Scientist: The target is the HD domain of tRNA (cytidine(56)-2'-O)-methyltransferase from Thermoplasma volcanium: LINHVKSVKELAVAIAKKTNADINLVTAGALLHDIGRTQVQGITHAVVGADILRREGIDDRVVSIVEKHIGAGIQSEEAVKLGLPPDNYVPETIEEMIVAHADNLFAG

The starting binder is an antibody Fv: VH: QVQLQESGPGLVKPSQTLSLTCSFSGFSLSEKHETVGWIRQPSGKGLEWLAHITEKGQTAYNPSLKSRLTISKDTSKNQVSLKITSVTAADTAVYFCARLRYGAIAYLSWGQGTLVTVSS VL: DIQMTQSTSSLSASVGDRVTITCRASQSIDNLLNWYQQKPGKAVKLLIYWASTLESGVPSRFSGSGSGTDYTLTISSLQQEDFATYFCQQSYGYPWTFGQGTKLEIK

This is the structural model for those sequences.
């Protein structure tokens, strides 16, 4: 877990440096993206992780990175089929896209 | 202070449409990730989840009742409504609305419930 | 649908007792299990979410445990105000479903 998170952070920051992305948001999002796995192991860990960070008062932009980091994103109709709260979990900001992409490359 | 209150007709005749309203305060359905749901409890029985609706208007329904259920919201009035068509005696229950705590994926704040009886 | 079973519908206990209420899911639910308390005339109260996480303001005598299909709510030293009906509920898959409830009564 720690090695995965560290690898994702290193790649995400490297990508971010080649763009106009906010490096601090990318760094924080990447380091925190899997925090929901302390509670659950399935795809809900993104939503659970976002809630943990929101309760801790973390910047909403970091929370959104964590919430939307699963794969290529999850559309609202698919979210319902997968048991997630109805919502659109597709990355929208460049920071969100960078972290989701980096995580996907290490998911194997 | 988060508060939710259900209102409904009390008595409905079989085959009619049951309309329920949840009025709430202390939060708004214009706020991200806010979700209000409906749960019912027939007398002496367990709880049955019916539906919920998000701030963006996205819905989920209990598939056993989906063809009869419609959930909607009026964000400016802080209200969520539920309609159940073609009611029978099996729809007699206390009806609750509740606010979902998004990441917990649990209903944190509940109304007191309103009894609806389906009788001729 | 994921069926939630609370095998005991009613349980009698005395103040000070340790009480355990169980809940079984018909399939693994990845700790997406909530516990609620219901008293007549009062709003339903969330006690536990994610199987073992205490909701803010809930007394520490309440705890949750379990994984997979088997989950437990424990009240370590029962108080007068704890006499109520307790429901488990899974939020792993739609439709979200509840156990039938366990009524905790004064002995």
């Amino acid at each position: 877990l720690i090695n995965h998170v560290k690898s994702v952070k290193e790649l995400a920051v490297a990508i971010a440096k080649k763009t106009n992305a906010d490096i601090n948001l990318v760094t924080a999002g990447a380091l925190l993206h899997d925090i929901g796995r302390t509670q659950v192991q399935g795809i809900t860990h993104a939503v659970v992780g976002a809630d943990i960070l929101r309760r801790e008062g973390i910047d909403d932009r970091v929370v959104s990175i964590v919430e939307k980091h699963i794969g290529a994103g999850i559309q609202s109709e698919e979210a319902v089929k997968l048991g997630l709260p109805p919502d659109n979990y597709v990355p929208e900001t460049i920071e969100e896209m960078i972290v989701a992409h980096a995580d996907n490359l290490f998911a194997g | 202070q988060v508060q939710l209150q259900e209102s409904g007709p009390g008595l409905v005749k079989p085959s009619q449409t049951l309309s329920l309203t949840c009025s709430f305060s202390g939060f708004s359905l214009s706020e991200k990730h806010e979700t209000v749901g409906w749960i019912r409890q027939p007398s002496g029985k367990g709880l049955e989840w019916l539906a919920h609706i998000t701030e963006k208007g996205q819905t989920a329904y209990n598939p056993s009742l989906k063809s009869r259920l419609t959930i909607s919201k009026d964000t400016s009035k802080n209200q969520v409504s539920l309609k159940i068509t073609s009611v029978t005696a099996a729809d007699t229950a206390v009806y609750f609305c509740a606010r979902l705590r998004y990441g917990a994926i649990a209903y944190l704040s509940w109304g007191q419930g309103t009894l609806v009886t389906v009788s001729s | 649908d994921i069926q939630m079973t609370q095998s005991t519908s009613s349980l009698s206990a005395s103040v000070g007792d340790r009480v355990t209420i169980t809940c079984r899911a018909s399939q693994s639910i990845d700790n997406l299990l909530n516990w609620y308390q219901q008293k007549p005339g009062k709003a339903v109260k969330l006690l536990i979410y994610w199987a073992s996480t205490l909701e803010s303001g809930v007394p520490s005598r309440f705890s949750g445990s379990g994984s997979g299909t088997d989950y437990t709510l424990t009240i370590s030293s029962l108080q007068q105000e704890d006499f109520a009906t307790y429901f488990c509920q899974q939020s792993y898959g739609y439709p979200w479903t509840f156990g039938q409830g366990t009524k905790l009564e004064i002995k």

Where do they meet?

Colleague: Along the target's helix and loop residues from Q39 to R55, and its loop from G83 to Y89. H: and L: mark the binder's heavy and light chains, target residues have no prefix, and each chain is numbered sequentially. All structures and outcomes here are predictions, untested by experiment.

Scientist: With the start as our reference, what does the first trial, L:N31D with L:Y94H, do?

Colleague: Computed binding goes down sharply. L:Y94 in CDR-L3 lies against V80, G83 and L84 and hydrogen-bonds to the L84 backbone, while L:N31 only grazes Q39. Histidine may cover that nonpolar patch poorly, but the variant has no reliable pose and neither change is isolated.

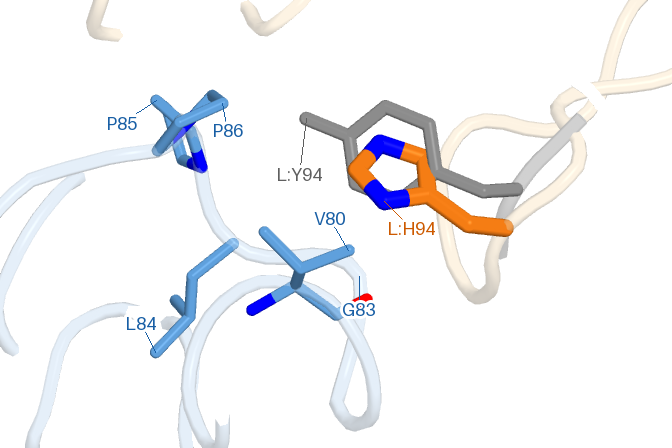
L:Y94H near V80, G83 and L84, with the old side chain gray, the new one orange and target residues blue. Here and below, any dashes link polar atoms that lie close in one sampled model; the discussion ignores those that don't recur across predictions.

Scientist: And H:Y102I, in CDR-H3?

Colleague: Predicted affinity is about the same. Isoleucine gives up V47 and tyrosine's hydrogen bonds to E67 and Y89, but keeps P85 and adds D87, while H:I105 reaches T44. Those bonds seem replaceable.

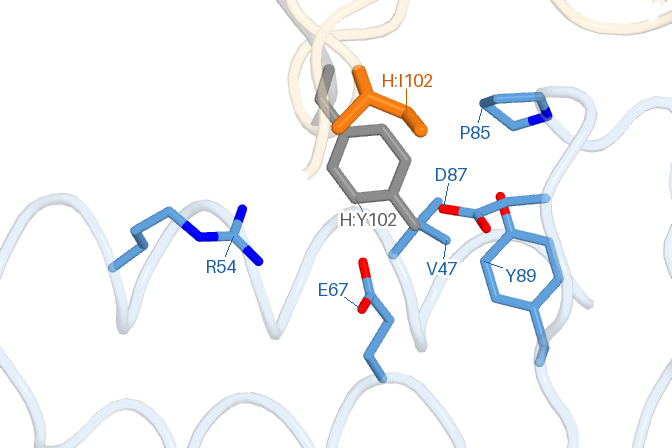
H:Y102I near E67, P85 and Y89.

Scientist: What about H:Q58N with L:Y92D?

Colleague: Computed binding holds roughly level, so the reference stays. In CDR-H2, the shorter amide trades hydrogen bonds with S76 and the D87 backbone for one with the P86 backbone. Either residue at L:92 merely brushes L82 and G83.

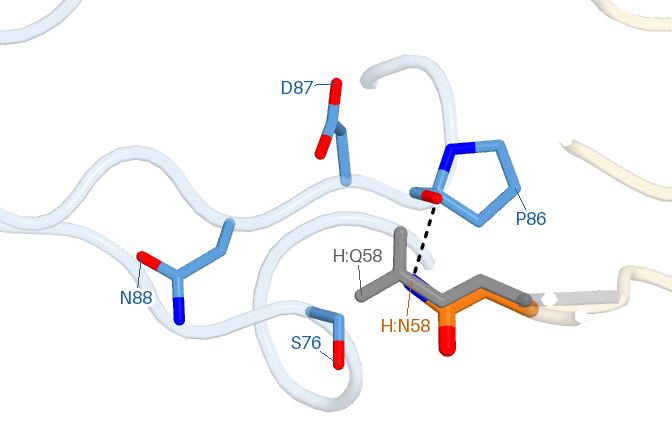
H:Q58N beside S76, P86 and D87.

Scientist: H:T54N together with H:Y102V?

Colleague: Predicted affinity increases, and this becomes the reference. Where threonine rests on P86, H:N54 in CDR-H2 hydrogen-bonds to its backbone. Valine keeps only P85 of tyrosine's partners, and H:A60 gains V80. The new bond may help, though the credit cannot be divided.

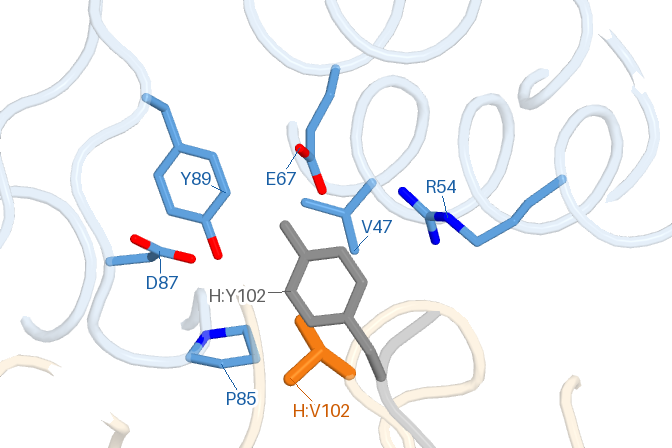
H:Y102V near V47, E67 and P85.

Scientist: How does L:D30W fare?

Colleague: It is predicted to bind far more weakly. This CDR-L1 aspartate touches V40 and Q41 and hydrogen-bonds to the backbone of Q41 and G42. Bulky tryptophan probably cannot reproduce that fit, although its pose is uncertain.

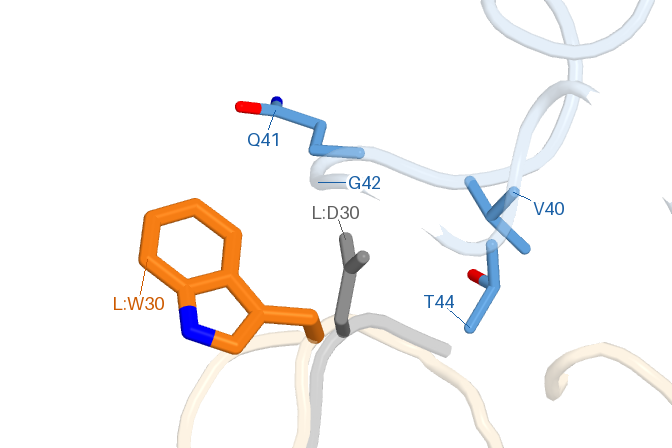
L:D30W beside V40, Q41 and G42.

Scientist: And H:T35Y, in CDR-H1?

Colleague: Computed binding goes up, so the change joins the reference. Threonine makes no lasting contact, whereas tyrosine reaches P85 and P86 and hydrogen-bonds to the P86 backbone. Aromatic rings generally sit well against prolines.

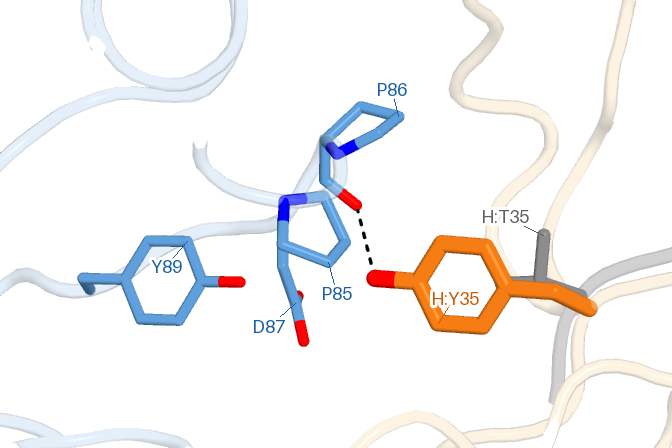
H:T35Y beside P85 and P86.

Scientist: What does H:Y35I do there?

Colleague: Predicted affinity decreases. Isoleucine still touches P86 but loses P85 and the backbone bond, suggesting that hydrophobicity alone is not enough.

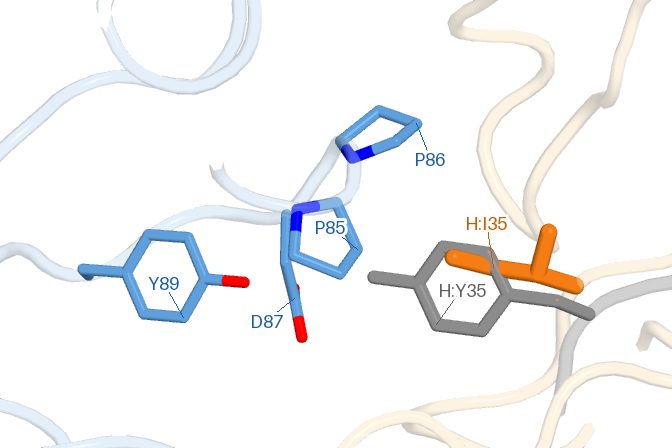
H:Y35I beside P85 and P86.

Scientist: And H:Q58G?

Colleague: That is computed to be unfavorable. In the reference, glutamine lies against S76 and D87, while glycine only skims P86. Removing the side chain sacrifices packing and may also loosen the loop.

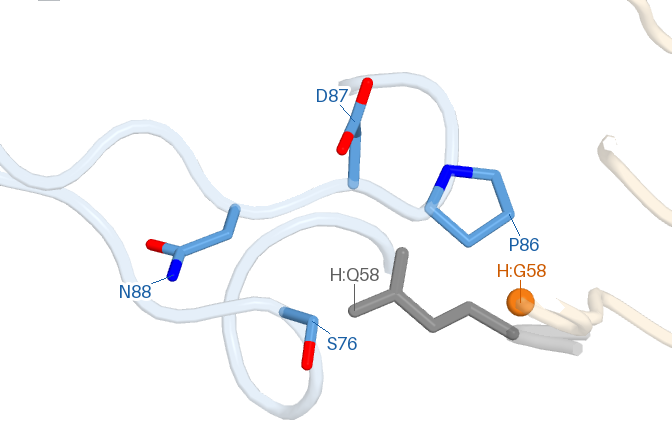
H:Q58G near S76, P86 and D87.

Scientist: What about L:L32F, in CDR-L1?

Colleague: Computed binding goes down steeply. Leucine nestles against V40 and T44. A larger, rigid ring may not fit there, but without a dependable pose that remains an inference.

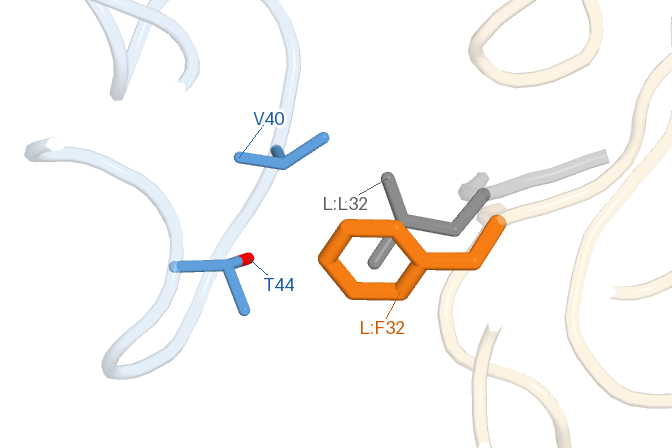
L:L32F beside V40 and T44.

Scientist: L:N31L combined with the framework change L:Y49Q?

Colleague: The pair is predicted to bind much more weakly. In this reference, L:N31 hydrogen-bonds to the Q39 backbone, which leucine's side chain cannot do. L:Q49 preserves tyrosine's bond to R55, but neighboring L:W50 loses D51. Either change could be responsible.

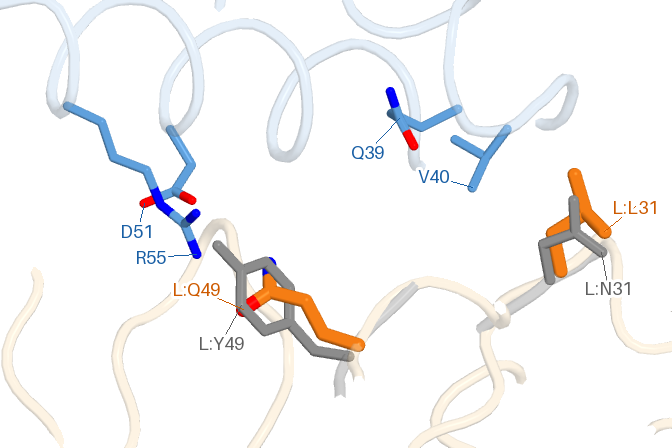
L:N31L and L:Y49Q near Q39, D51 and R55.

Scientist: How does H:V102L fare?

Colleague: It is predicted to bind more tightly and becomes the reference. Leucine keeps P85 and extends to V47 and Y89, apparently filling a nonpolar patch that valine is too short to span. H:H33 also gains packing and a hydrogen bond with R54.

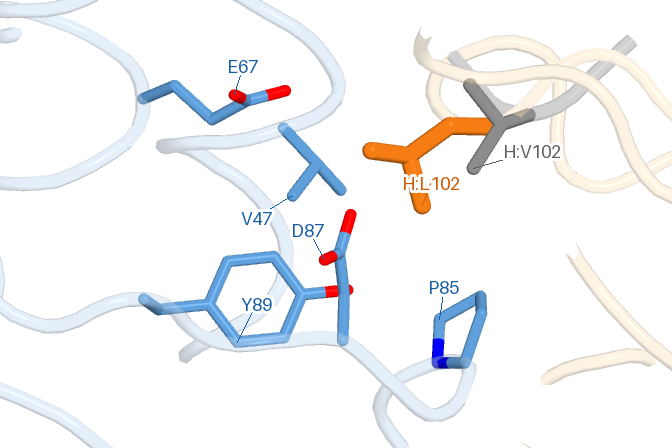
H:V102L among V47, P85 and Y89.

Scientist: And next door, H:G103Y?

Colleague: Predicted affinity decreases greatly. Glycine hardly meets the helix, while tyrosine contacts V47, A50, D51 and R54 and hydrogen-bonds to E67. However, H:H33 loses R54, and the positive H:R101 ends up near that arginine. The bulk may disturb its neighbors more than the added contacts repay.

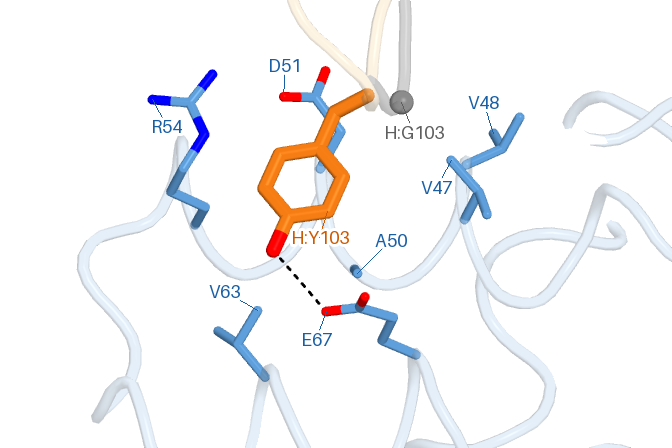
H:G103Y near V47, D51, R54 and E67.

Scientist: What about H:Y35W?

Colleague: Computed binding goes down. Tryptophan covers P85 and P86 and adds D87, but lacks the bond to the P86 backbone, and L:Y94 loses its packing against L84. Tyrosine's hydroxyl and size both plausibly matter.

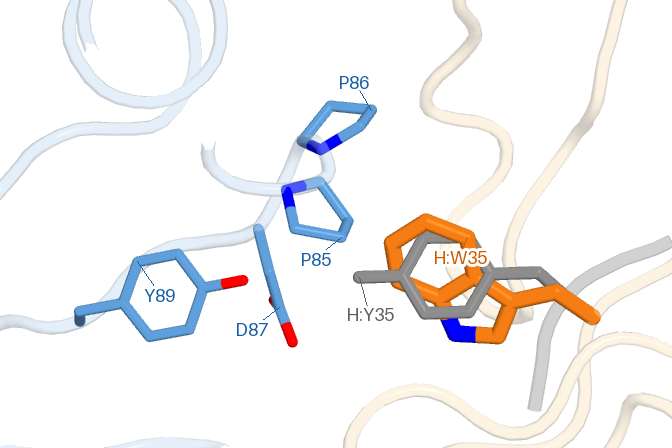
H:Y35W beside P85, P86 and D87.

Scientist: H:Q58E with H:L108D?

Colleague: Together they are computed to be unfavorable. Glutamate keeps S76 and P86 but brings negative charge near D87, likely causing repulsion. Position H:108 in CDR-H3 has no stable target contact either way, though it could act indirectly: the salt bridge from H:R101 to D51 disappears in this trial.

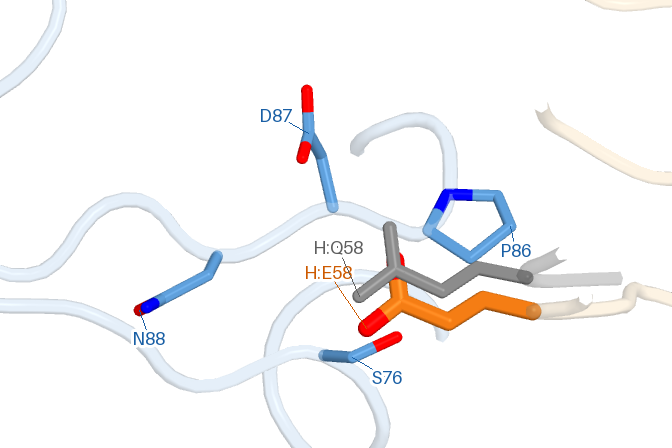
H:Q58E near S76, P86 and D87.

Scientist: And L:W50P, in CDR-L2?

Colleague: Predicted affinity decreases. Tryptophan spreads across Q39, V48, D51 and I52, whereas proline reaches only Q39. This helical surface seems to need a broad side chain.

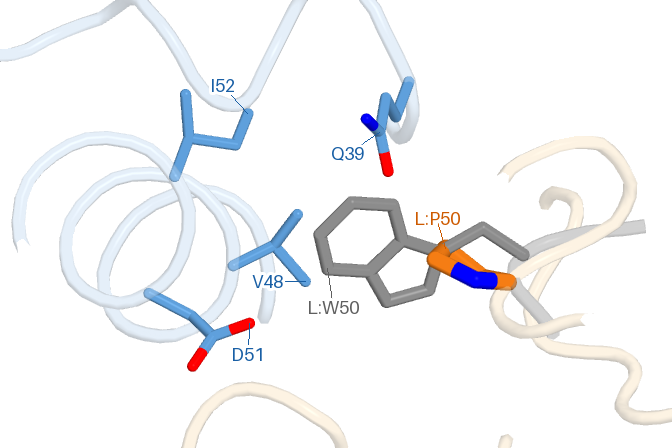
L:W50P near Q39, V48, D51 and I52.

Scientist: What do H:Y35S and L:W50S do together?

Colleague: Computed binding goes down a long way. H:S35 no longer holds the prolines, and L:S50 replaces tryptophan's broad packing with just a hydrogen bond to Q39. Stripping aromatic cover from both patches probably compounds the cost.

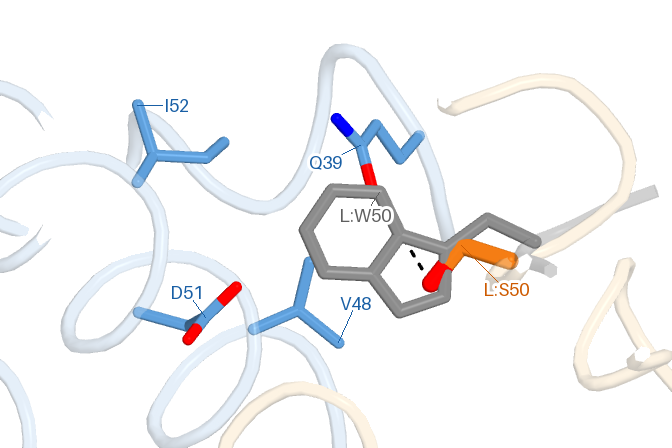
L:W50S near Q39, V48, D51 and I52.

Scientist: And H:N54D?

Colleague: It is computed to be strongly unfavorable. The bond to the P86 backbone goes, as do H:H52's contact with P86 and H:K56's salt bridge to D87. Aspartate has asparagine's shape, so the likely causes are its missing hydrogen-bond donor and its negative charge beside D87.

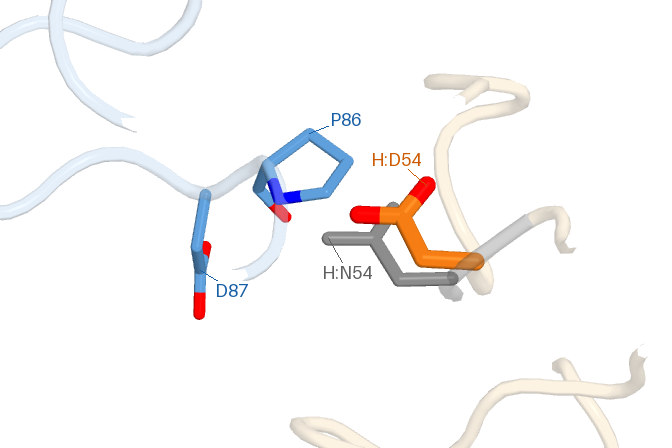
H:N54D beside P86 and D87.

Scientist: What about H:G103H with L:Y92H?

Colleague: That variant is predicted to bind far more weakly. Unlike glycine, H:H103 presses against V47, A50 and D51 and hydrogen-bonds to E67, but H:H33 loses R54 and H:R101 loses its salt bridge. Position L:92 still only grazes G83. The resemblance to H:G103Y points toward bulk at H:103, without isolating it.

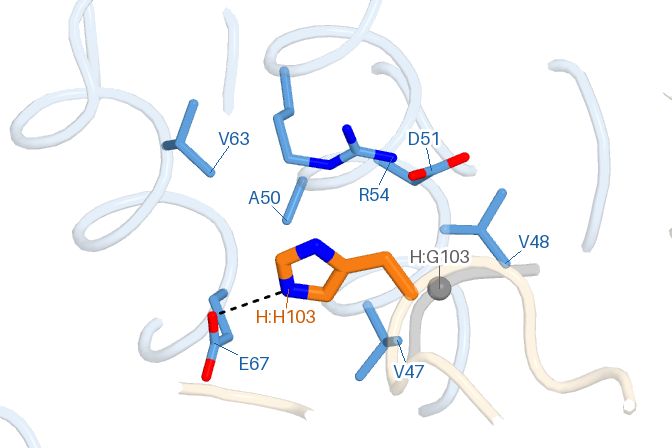
H:G103H near V47, D51, R54 and E67.

Scientist: Which design comes out best overall?

Colleague: The one carrying H:T35Y, H:T54N and H:Y102L relative to the start. Its predicted affinity is far higher, and its interface is modelled with confidence: VH: QVQLQESGPGLVKPSQTLSLTCSFSGFSLSEKHEYVGWIRQPSGKGLEWLAHINEKGQTAYNPSLKSRLTISKDTSKNQVSLKITSVTAADTAVYFCARLRLGAIAYLSWGQGTLVTVSS VL: DIQMTQSTSSLSASVGDRVTITCRASQSIDNLLNWYQQKPGKAVKLLIYWASTLESGVPSRFSGSGSGTDYTLTISSLQQEDFATYFCQQSYGYPWTFGQGTKLEIK

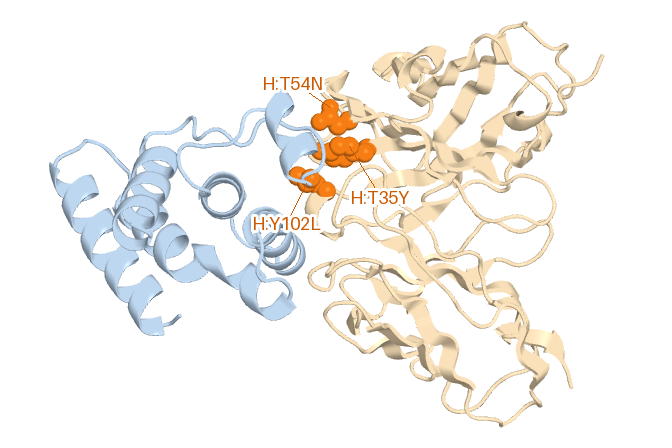
The final complex, with the target pale blue, the binder pale orange and side chains that differ from the start as orange spheres.

Scientist: So what does this target want from a binder?

Colleague: The predictions favor covering P85 and P86 while hydrogen-bonding to the backbone there, with tyrosine at H:35 and asparagine at H:54. Leucine at H:102 links that loop to V47, L:Y94 covers V80 through P85, and a neutral amide suits H:58. Across the rest of the site, they favor broad tryptophan at L:50, leucine at L:32, and small hydrogen-bonding residues at L:30 and probably L:31. H:K56 and H:R101 supply positive partners for D87 and D51.

They argue against adding negative charge near D87, putting rings at L:30 or L:32, shrinking the aromatics at H:35 and L:50, and replacing H:G103 with something bulky, even when it touches more of the target.